Scientist: Which surface of the target, a Fis family transcriptional regulator, does this minibinder cover?

Colleague: A mostly helical stretch at the start of the chain, where aromatic and aliphatic side chains lie among charged ones, together with a loop from much further along. All the structures and outcomes we discuss are model predictions, not laboratory measurements.

Scientist: The target sequence is: MRWDALFADLESQFEALQESDLYGEVADRIRAEVGKITVLDRLRGAVNTVVRVELMDAEPVRGLLSRVGKDCLLLETERYEEWLIPVDALVAVHRLGPWAEPAVGAVEGKLGLTHLLRGIARDRSPVTLFCSAGGPVTGTIDRVGADFLELAEHPLDAPRRRSEVYNVRLVPTQALRALRRR

The starting binder, our first reference, is: HHPTPEEEEREEEMEDLLEAIVREYQELLERYKRKDATRAQNEETLRRARENKENLEEVMERFGLQGHIYLNSLHIMIEFLIEKLEERLRQ

The two are predicted to dock like this:
């Protein structure tokens, strides 16, 4: 017996309930329990699986969902790219299994976007930022504030030097759609 | 990350147990829907529904399935059947 066959049986039983005198009561109870489930719960249930995400103002990304924070997620692609994605930037998520996991007070579940951005800044990793308008920008993060980052703009294939930086950009985190690093 | 033979056997055992639980629920629901059941028949259906709920809880714990949306819905369905049988038997 496969999971698919088991799910078909369960779905058939739910449909049979819809046709019975019992439908209204059990369906309402099931809807109430499902209605408590959040996007973050669903993402936590998909950690260590491959998902595909559609983003505002950036290309779709397919990769291993390695981590879910309180307001963001990390994907690792087959090309060893790491994508940091705010949950607010998600348009759709595909390939989710039938899982939902609550935030259980784990330290990992409390880590937010700015905490992860500070780690990336500390590593001096060159990044590509995808923002709410304009094309992607590249460079190194110089600092992360409470709700912004400052990017020293330079080409990805050039070292971060004063002579290679052609702009310093403040990016409010609310404008960030995704960060990619290699 | 190909499953080992042991992992395949464990998944098959899990699926067999879950199939049995689903089939039992289906039968017990059909028994409940019959309007001509005697009190003794309803008492036996209730006993089996409680056992089925316990079996589902044990399987979910044993195999780490507590986050599974469809199995949580099945748990609600079994609980609801138990409640309806208890209500019927109080009359």
């Amino acid at each position: 017996m496969r999971w698919d066959a088991l799910f078909a049986d369960l779905e058939s039983q739910f449909e049979a309930l819809q046709e019975s005198d019992l439908y209204g009561e059990v369906a309402d109870r099931i809807r109430a329990e499902v209605g408590k489930i959040t996007v973050l719960d669903r993402l936590r249930g998909a950690v260590n699986t491959v998902v595909r995400v559609e983003l505002m103002d950036a290309e779709p990304v397919r990769g291993l969902l390695s981590r879910v924070g309180k307001d963001c997620l990390l994907l690792e692609t087959e090309r060893y790219e790491e994508w940091l994605i705010p949950v607010d930037a998600l348009v759709a998520v595909h390939r989710l299994g039938p899982w939902a996991e609550p935030a259980v007070g784990a330290v990992e579940g409390k880590l937010g976007l700015t905490h992860l951005l500070r780690g990336i800044a500390r590593d001096r990793s060159p990044v590509t930022l995808f923002c709410s308008a304009g094309g992607p920008v590249t460079g190194t993060i110089d600092r992360v504030g409470a709700d912004f980052l400052e990017l020293a703009e330079h080409p990805l294939d050039a070292p971060r030097r004063r002579s290679e930086v052609y702009n310093v950009r403040l990016v409010p985190t609310q404008a960030l759609r995704a960060l990619r690093r290699r | 990350h190909h499953p080992t033979p042991e992992e395949e056997e464990r998944e098959e055992e899990m699926e067999d147990l879950l199939e049995a639980i689903v089939r039992e629920y289906q039968e017990l629901l059909e028994r409940y829907k019959r309007k001509d059941a005697t009190r003794a028949q309803n008492e036996e259906t209730l006993r089996r529904a409680r056992e089925n709920k316990e079996n589902l809880e044990e399987v979910m714990e044993r195999f780490g399935l507590q986050g599974h949306i469809y199995l949580n819905s099945l748990h609600i369905m079994i609980e609801f059947l138990i409640e309806k049988l208890e209500e019927r038997l109080r009359q």

What does E15N, in the binder's first helix, do to the strength of the complex?

Colleague: Nothing notable is predicted, so the reference stays. E15 rests against target R2, while the shorter, neutral asparagine only grazes it. That suggests the glutamate contributes little, despite having an arginine beside it.

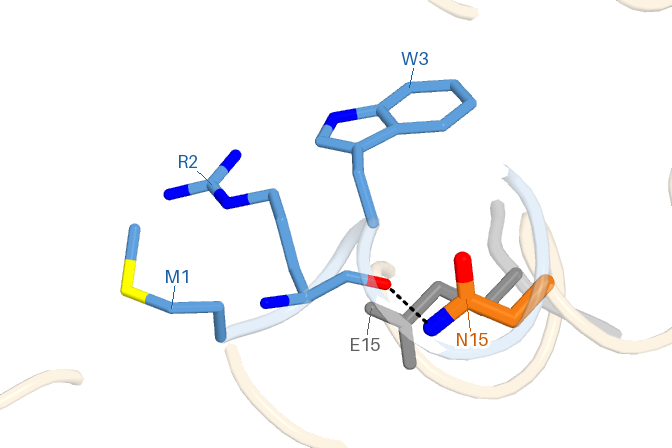
E15N beside target R2 and W3, with the old side chain in gray, the new one in orange and target residues in blue. Throughout, dashed lines are the polar contacts of just the one model drawn; some don't hold up in repeat predictions, and the text doesn't count them.

Scientist: Would Y32F be a gain or a loss for binding?

Colleague: Neither, by prediction, and it is not kept. Further along the first helix, either ring lies against target L22, so the tyrosine hydroxyl seems dispensable in this design.

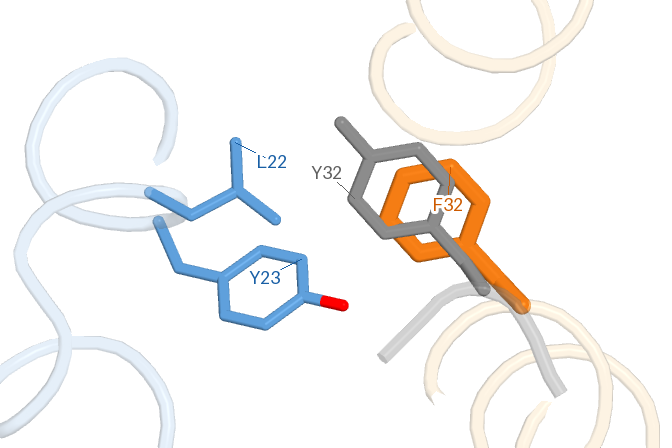
Y32F with target L22 and Y23.

Scientist: Suppose G67V goes into the loop before the binder's third helix. What happens to binding?

Colleague: Predicted binding decreases. G67 forms a backbone-to-backbone hydrogen bond with target A100, and with valine the binder cannot be placed reliably. Glycine may allow a close approach or a backbone turn that valine resists, though there are no trustworthy new contacts to check that against.

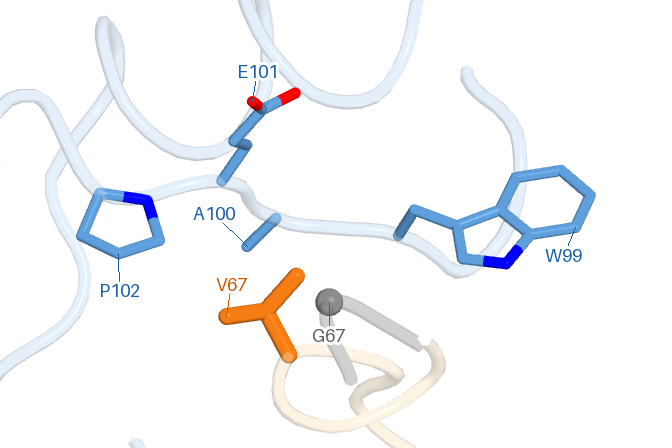
G67V near target W99, A100, E101 and P102.

Scientist: Would one expect Y70M to bind less well than the reference?

Colleague: No, comparable binding is expected, and tyrosine stays. In the third helix, Y70 touches target F7 and P98. Methionine keeps F7 and trades P98 for target L10, so a flexible nonpolar chain appears able to stand in for the ring.

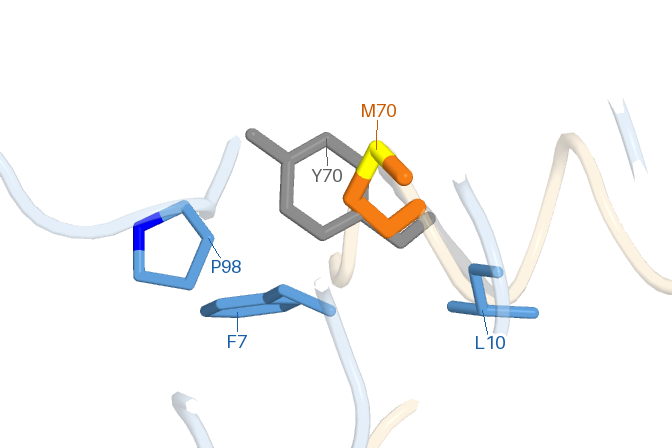
Y70M among target F7, L10 and P98.

Scientist: Back in the binder's loop, what does G67L do to the complex?

Colleague: It greatly weakens it in the prediction. Again, no dependable arrangement emerges to show what becomes of the bond to target A100. Leucine lacks valine's branching next to the backbone, so the likelier common problem is bulk, or the loss of glycine's backbone freedom.

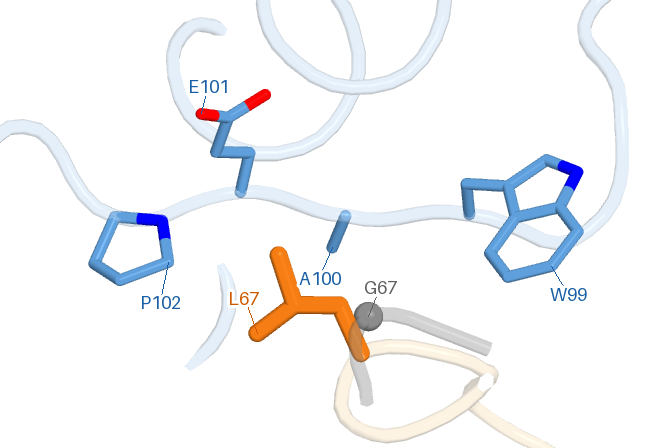
G67L near target W99, A100, E101 and P102.

Scientist: Is M77F, in the third helix, a gain or a loss?

Colleague: A predicted loss. M77 nestles against target F14 and I30, whereas the phenylalanine variant's position on the target is uncertain. A rigid ring may fit poorly where a flexible chain can adapt.

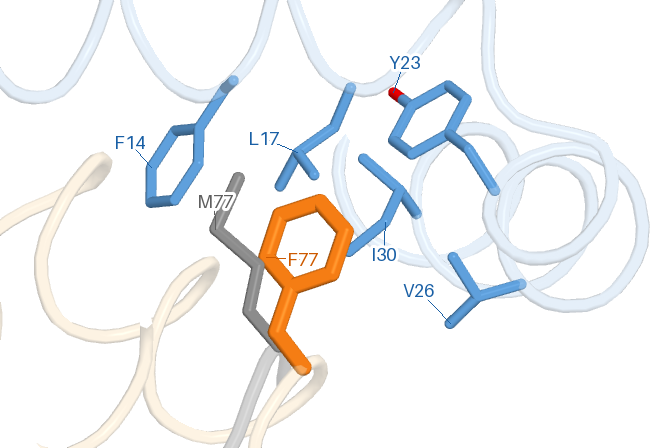
M77F with target F14, L17, V26 and I30.

Scientist: And if the replacement is M77R, what happens to binding?

Colleague: Computed binding stays put, and so does the reference. Arginine lies along target Q18, V26 and I30 and forms a salt bridge with target D21, while binder Q26 loses touch with target Q13. Methionine and arginine are both long and flexible, which suggests shape matters more here than being nonpolar.

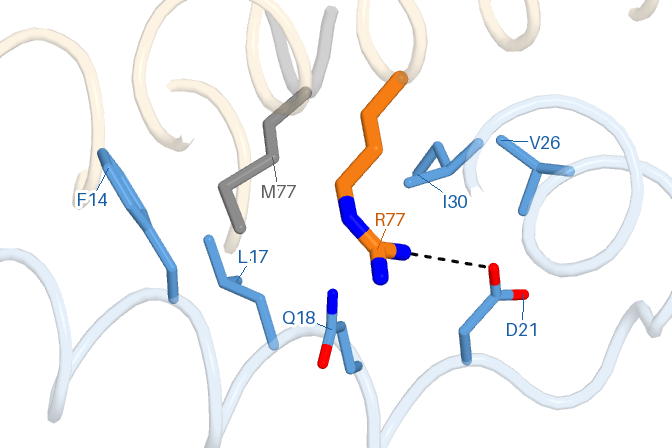
M77R with target Q18, D21, V26 and I30.

Scientist: Is I76M, next door, expected to bind less well than the reference?

Colleague: Yes, weaker binding is predicted. I76 sits against target I30 and E33, and the methionine variant yields no reliable picture of the complex. Isoleucine's compact, branched shape may suit this spot better than a longer, more mobile chain.

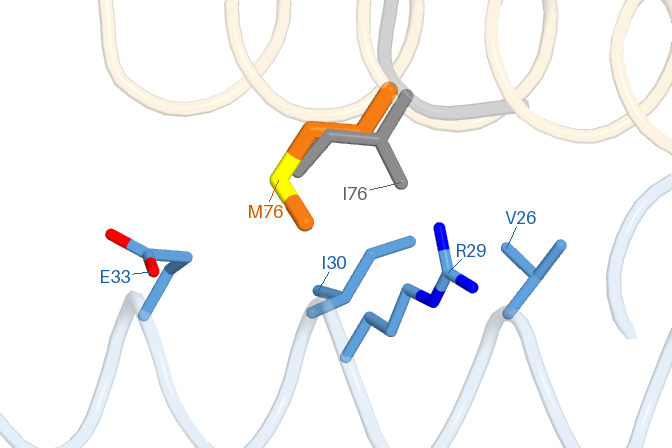
I76M with target V26, R29, I30 and E33.

Scientist: What does E15F do to the strength of the complex?

Colleague: It is predicted to strengthen it, and this variant becomes the reference. Phenylalanine keeps glutamate's contact with target R2 and also reaches target W3. A ring can lie against both arginine and tryptophan, which may explain why it helps where asparagine does not. Distant contacts shift too: binder Y32 gains a hydrogen bond to target D21, while binder E83 loses its salt bridge to target R29 and binder F80 leaves target L22.

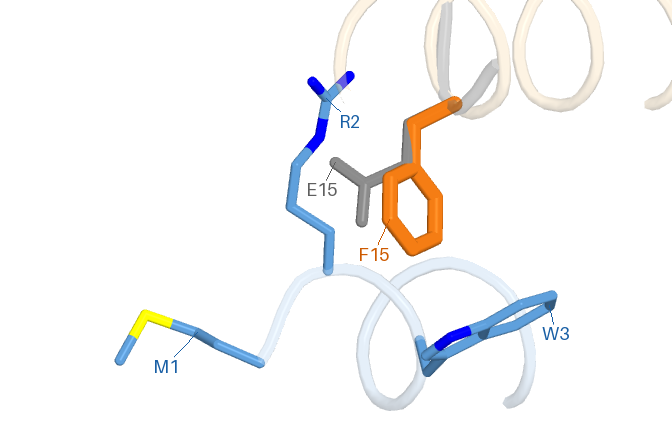
E15F beside target R2 and W3.

Scientist: Would F80V, in the third helix, be a gain or a loss?

Colleague: A large predicted gain, carried forward with E15F. F80 lies against target E25, V26 and R29, and valine touches all of these plus target L22. Binder I76 now reaches target V26 and binder E83 regains its salt bridge to target R29, although binder K84 loses its own to target E25. The smaller side chain plausibly lets the helices settle together more snugly.

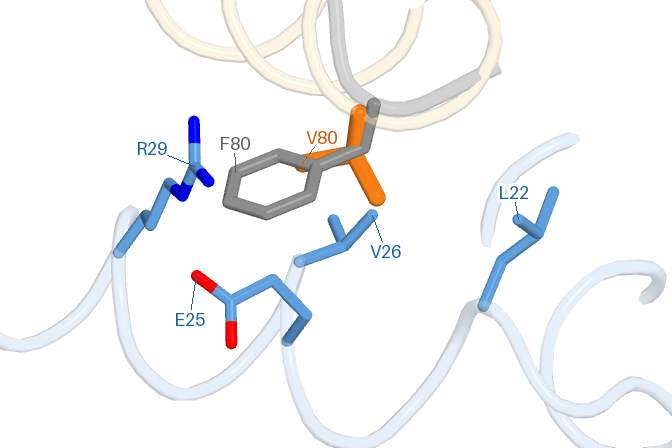
F80V with target L22, E25, V26 and R29.

Scientist: Say the next step is Q26S, in the first helix. What happens to binding?

Colleague: It holds steady in the model, so glutamine remains. Q26 leans on target Q13, and serine hydrogen-bonds to that residue instead. One modest interaction seems to substitute for another.

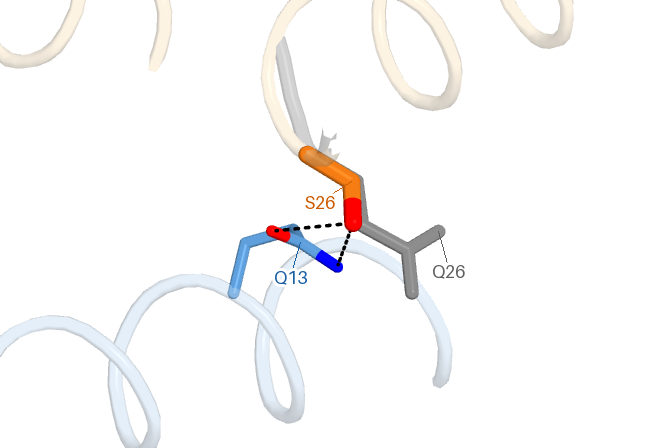
Q26S beside target Q13.

Scientist: Would one expect Y32L to bind less well than the reference?

Colleague: No, similar binding is expected, and the reference is unchanged. Leucine keeps the contact with target L22 but gives up tyrosine's packing and hydrogen bond with target D21. Binder L81 now meets target L22 and binder K84 pairs with target D21, which may compensate.

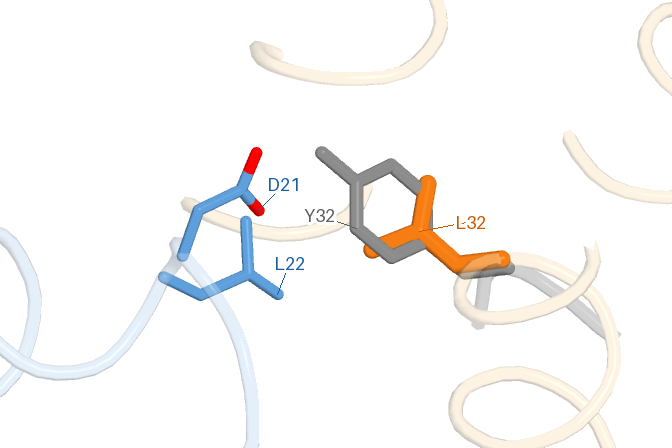
Y32L with target D21 and L22.

Scientist: How does I69T, at the start of the third helix, affect the strength of the complex?

Colleague: It weakens the modelled complex. I69 is tucked among target I37, R42, P98, W99 and A100. Threonine retains the backbone hydrogen bond with target P98 and adds another to that residue's backbone, but loses the packing, and binder Y70 also slips off P98. The extra polar bond apparently cannot repay the lost nonpolar burial.

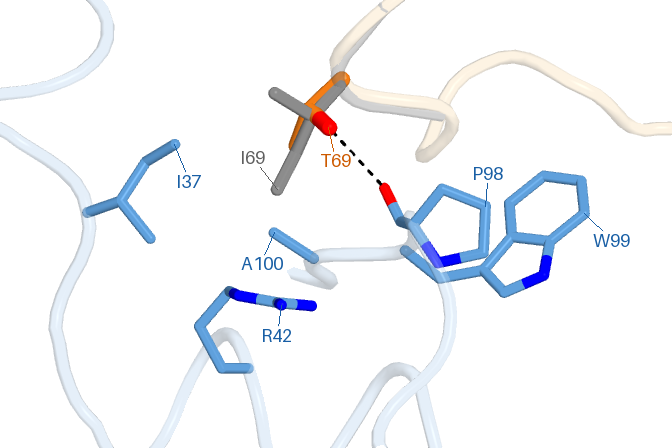
I69T among target I37, R42, P98, W99 and A100.

Scientist: Is H68N, in the binder's loop, a gain or a loss?

Colleague: A computed gain, and it joins the reference. Histidine contacts target W3, F7, P98 and W99, while asparagine keeps only F7 and W99. However, binder Y70 now lies against target E11 and hydrogen-bonds to it. The smaller residue may let its neighbor sit better, but other contacts are lost as well, so the explanation is incomplete.

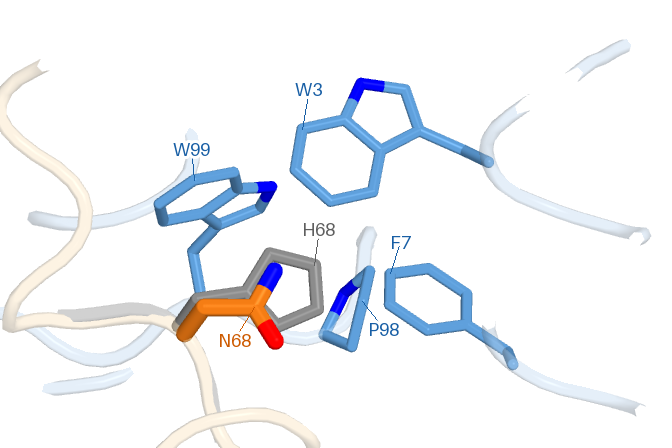
H68N with target W3, F7, P98 and W99.

Scientist: If L18M is introduced in the first helix, what happens to binding?

Colleague: Predicted binding is about the same, and leucine stays. L18 covers target W3 and L6, whereas methionine only brushes L6, and the salt bridges from binder D16 and E19 to target R2 disappear. Binder F15 and E19 pick up target L6 and binder V22 meets target F7, perhaps making up the difference.

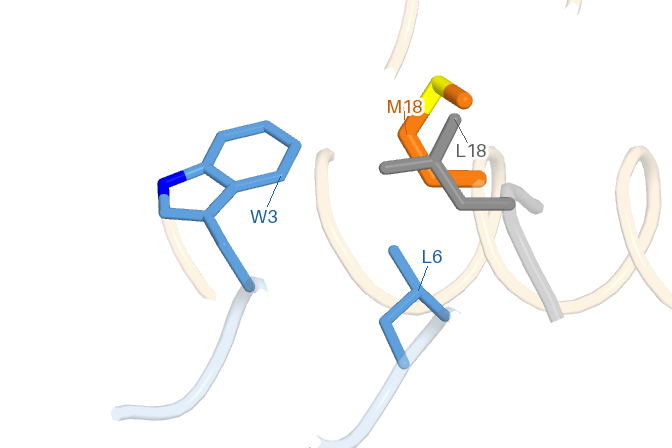
L18M with target W3 and L6.

Scientist: Would one expect F15D to bind less well than the reference?

Colleague: Yes, weaker binding is predicted. Aspartate still touches target R2 but no longer W3, and binder M14 and L18 lose target W3 and L6, respectively. Together with glutamate and asparagine at this position, that suggests covering the tryptophan matters more than offering the arginine a polar partner.

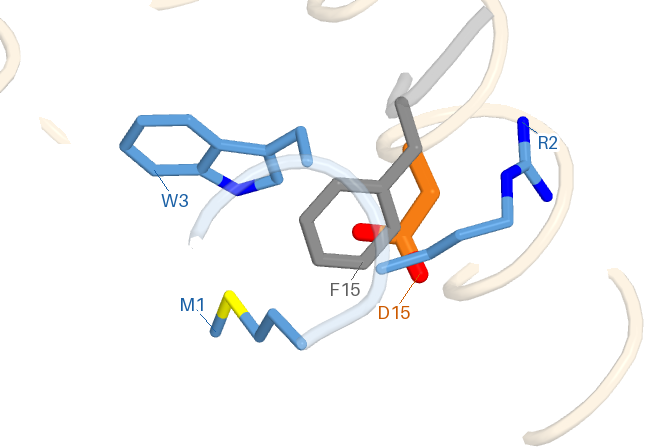
F15D beside target R2 and W3.

Scientist: What does Y25F, in the first helix, do to the complex?

Colleague: Nothing notable in the prediction, so it is not adopted. Both rings rest on target Q13, and phenylalanine also reaches target L17. Further nonpolar contacts appear, including binder M77 with target F14, and the structure does not explain why these bring no clear benefit.

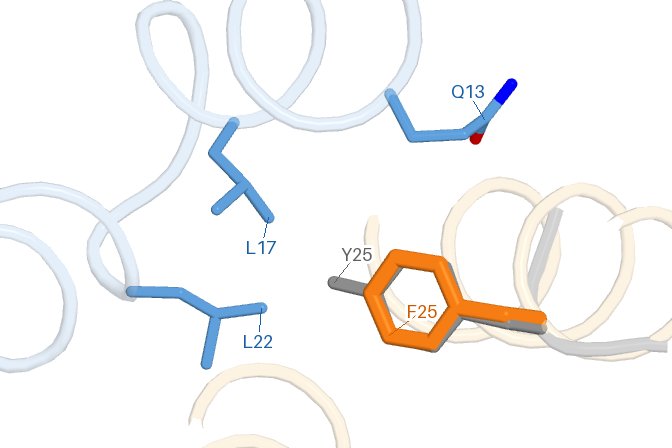
Y25F with target Q13, L17 and L22.

Scientist: Which design comes out best overall?

Colleague: E15F/H68N/F80V, which is predicted to bind far better than the start, with a confidently modelled interface. Its sequence is: HHPTPEEEEREEEMFDLLEAIVREYQELLERYKRKDATRAQNEETLRRARENKENLEEVMERFGLQGNIYLNSLHIMIEVLIEKLEERLRQ

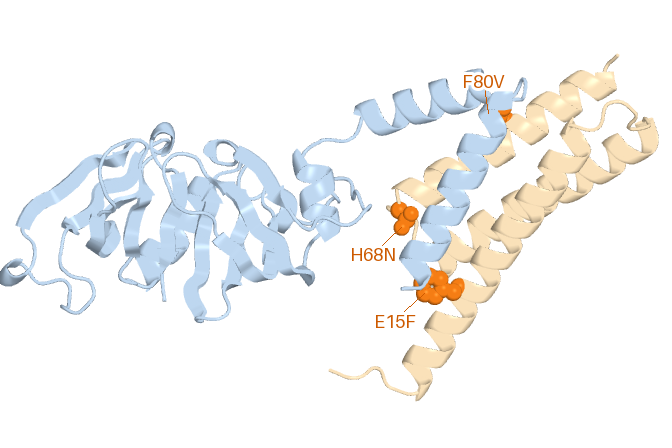
The whole final complex, with the target in pale blue, the binder in pale orange and the E15F/H68N/F80V side chains as orange spheres.

Scientist: So what does this target want from a binder?

Colleague: Along the binder's first helix, the predictions favor nonpolar cover for target W3 and L6, with an aromatic ring at position 15 beside binder M14 and L18. In and just after the binder's loop, they favor glycine at 67 for the backbone bond to target A100, asparagine over histidine at 68, and isoleucine at 69 against target I37, R42 and P98. Further along the third helix, they favor compact branched residues, I76 and V80, facing the target helix around V26 and R29, with a flexible chain at binder position 77.

Binder positions 18, 25, 26, 32 and 70 tolerate the replacements tried, without a clear predicted gain. What the predictions argue against is bulk at 67, a phenylalanine at 77 or 80, methionine at 76, threonine at 69, and an acidic or small polar residue at 15.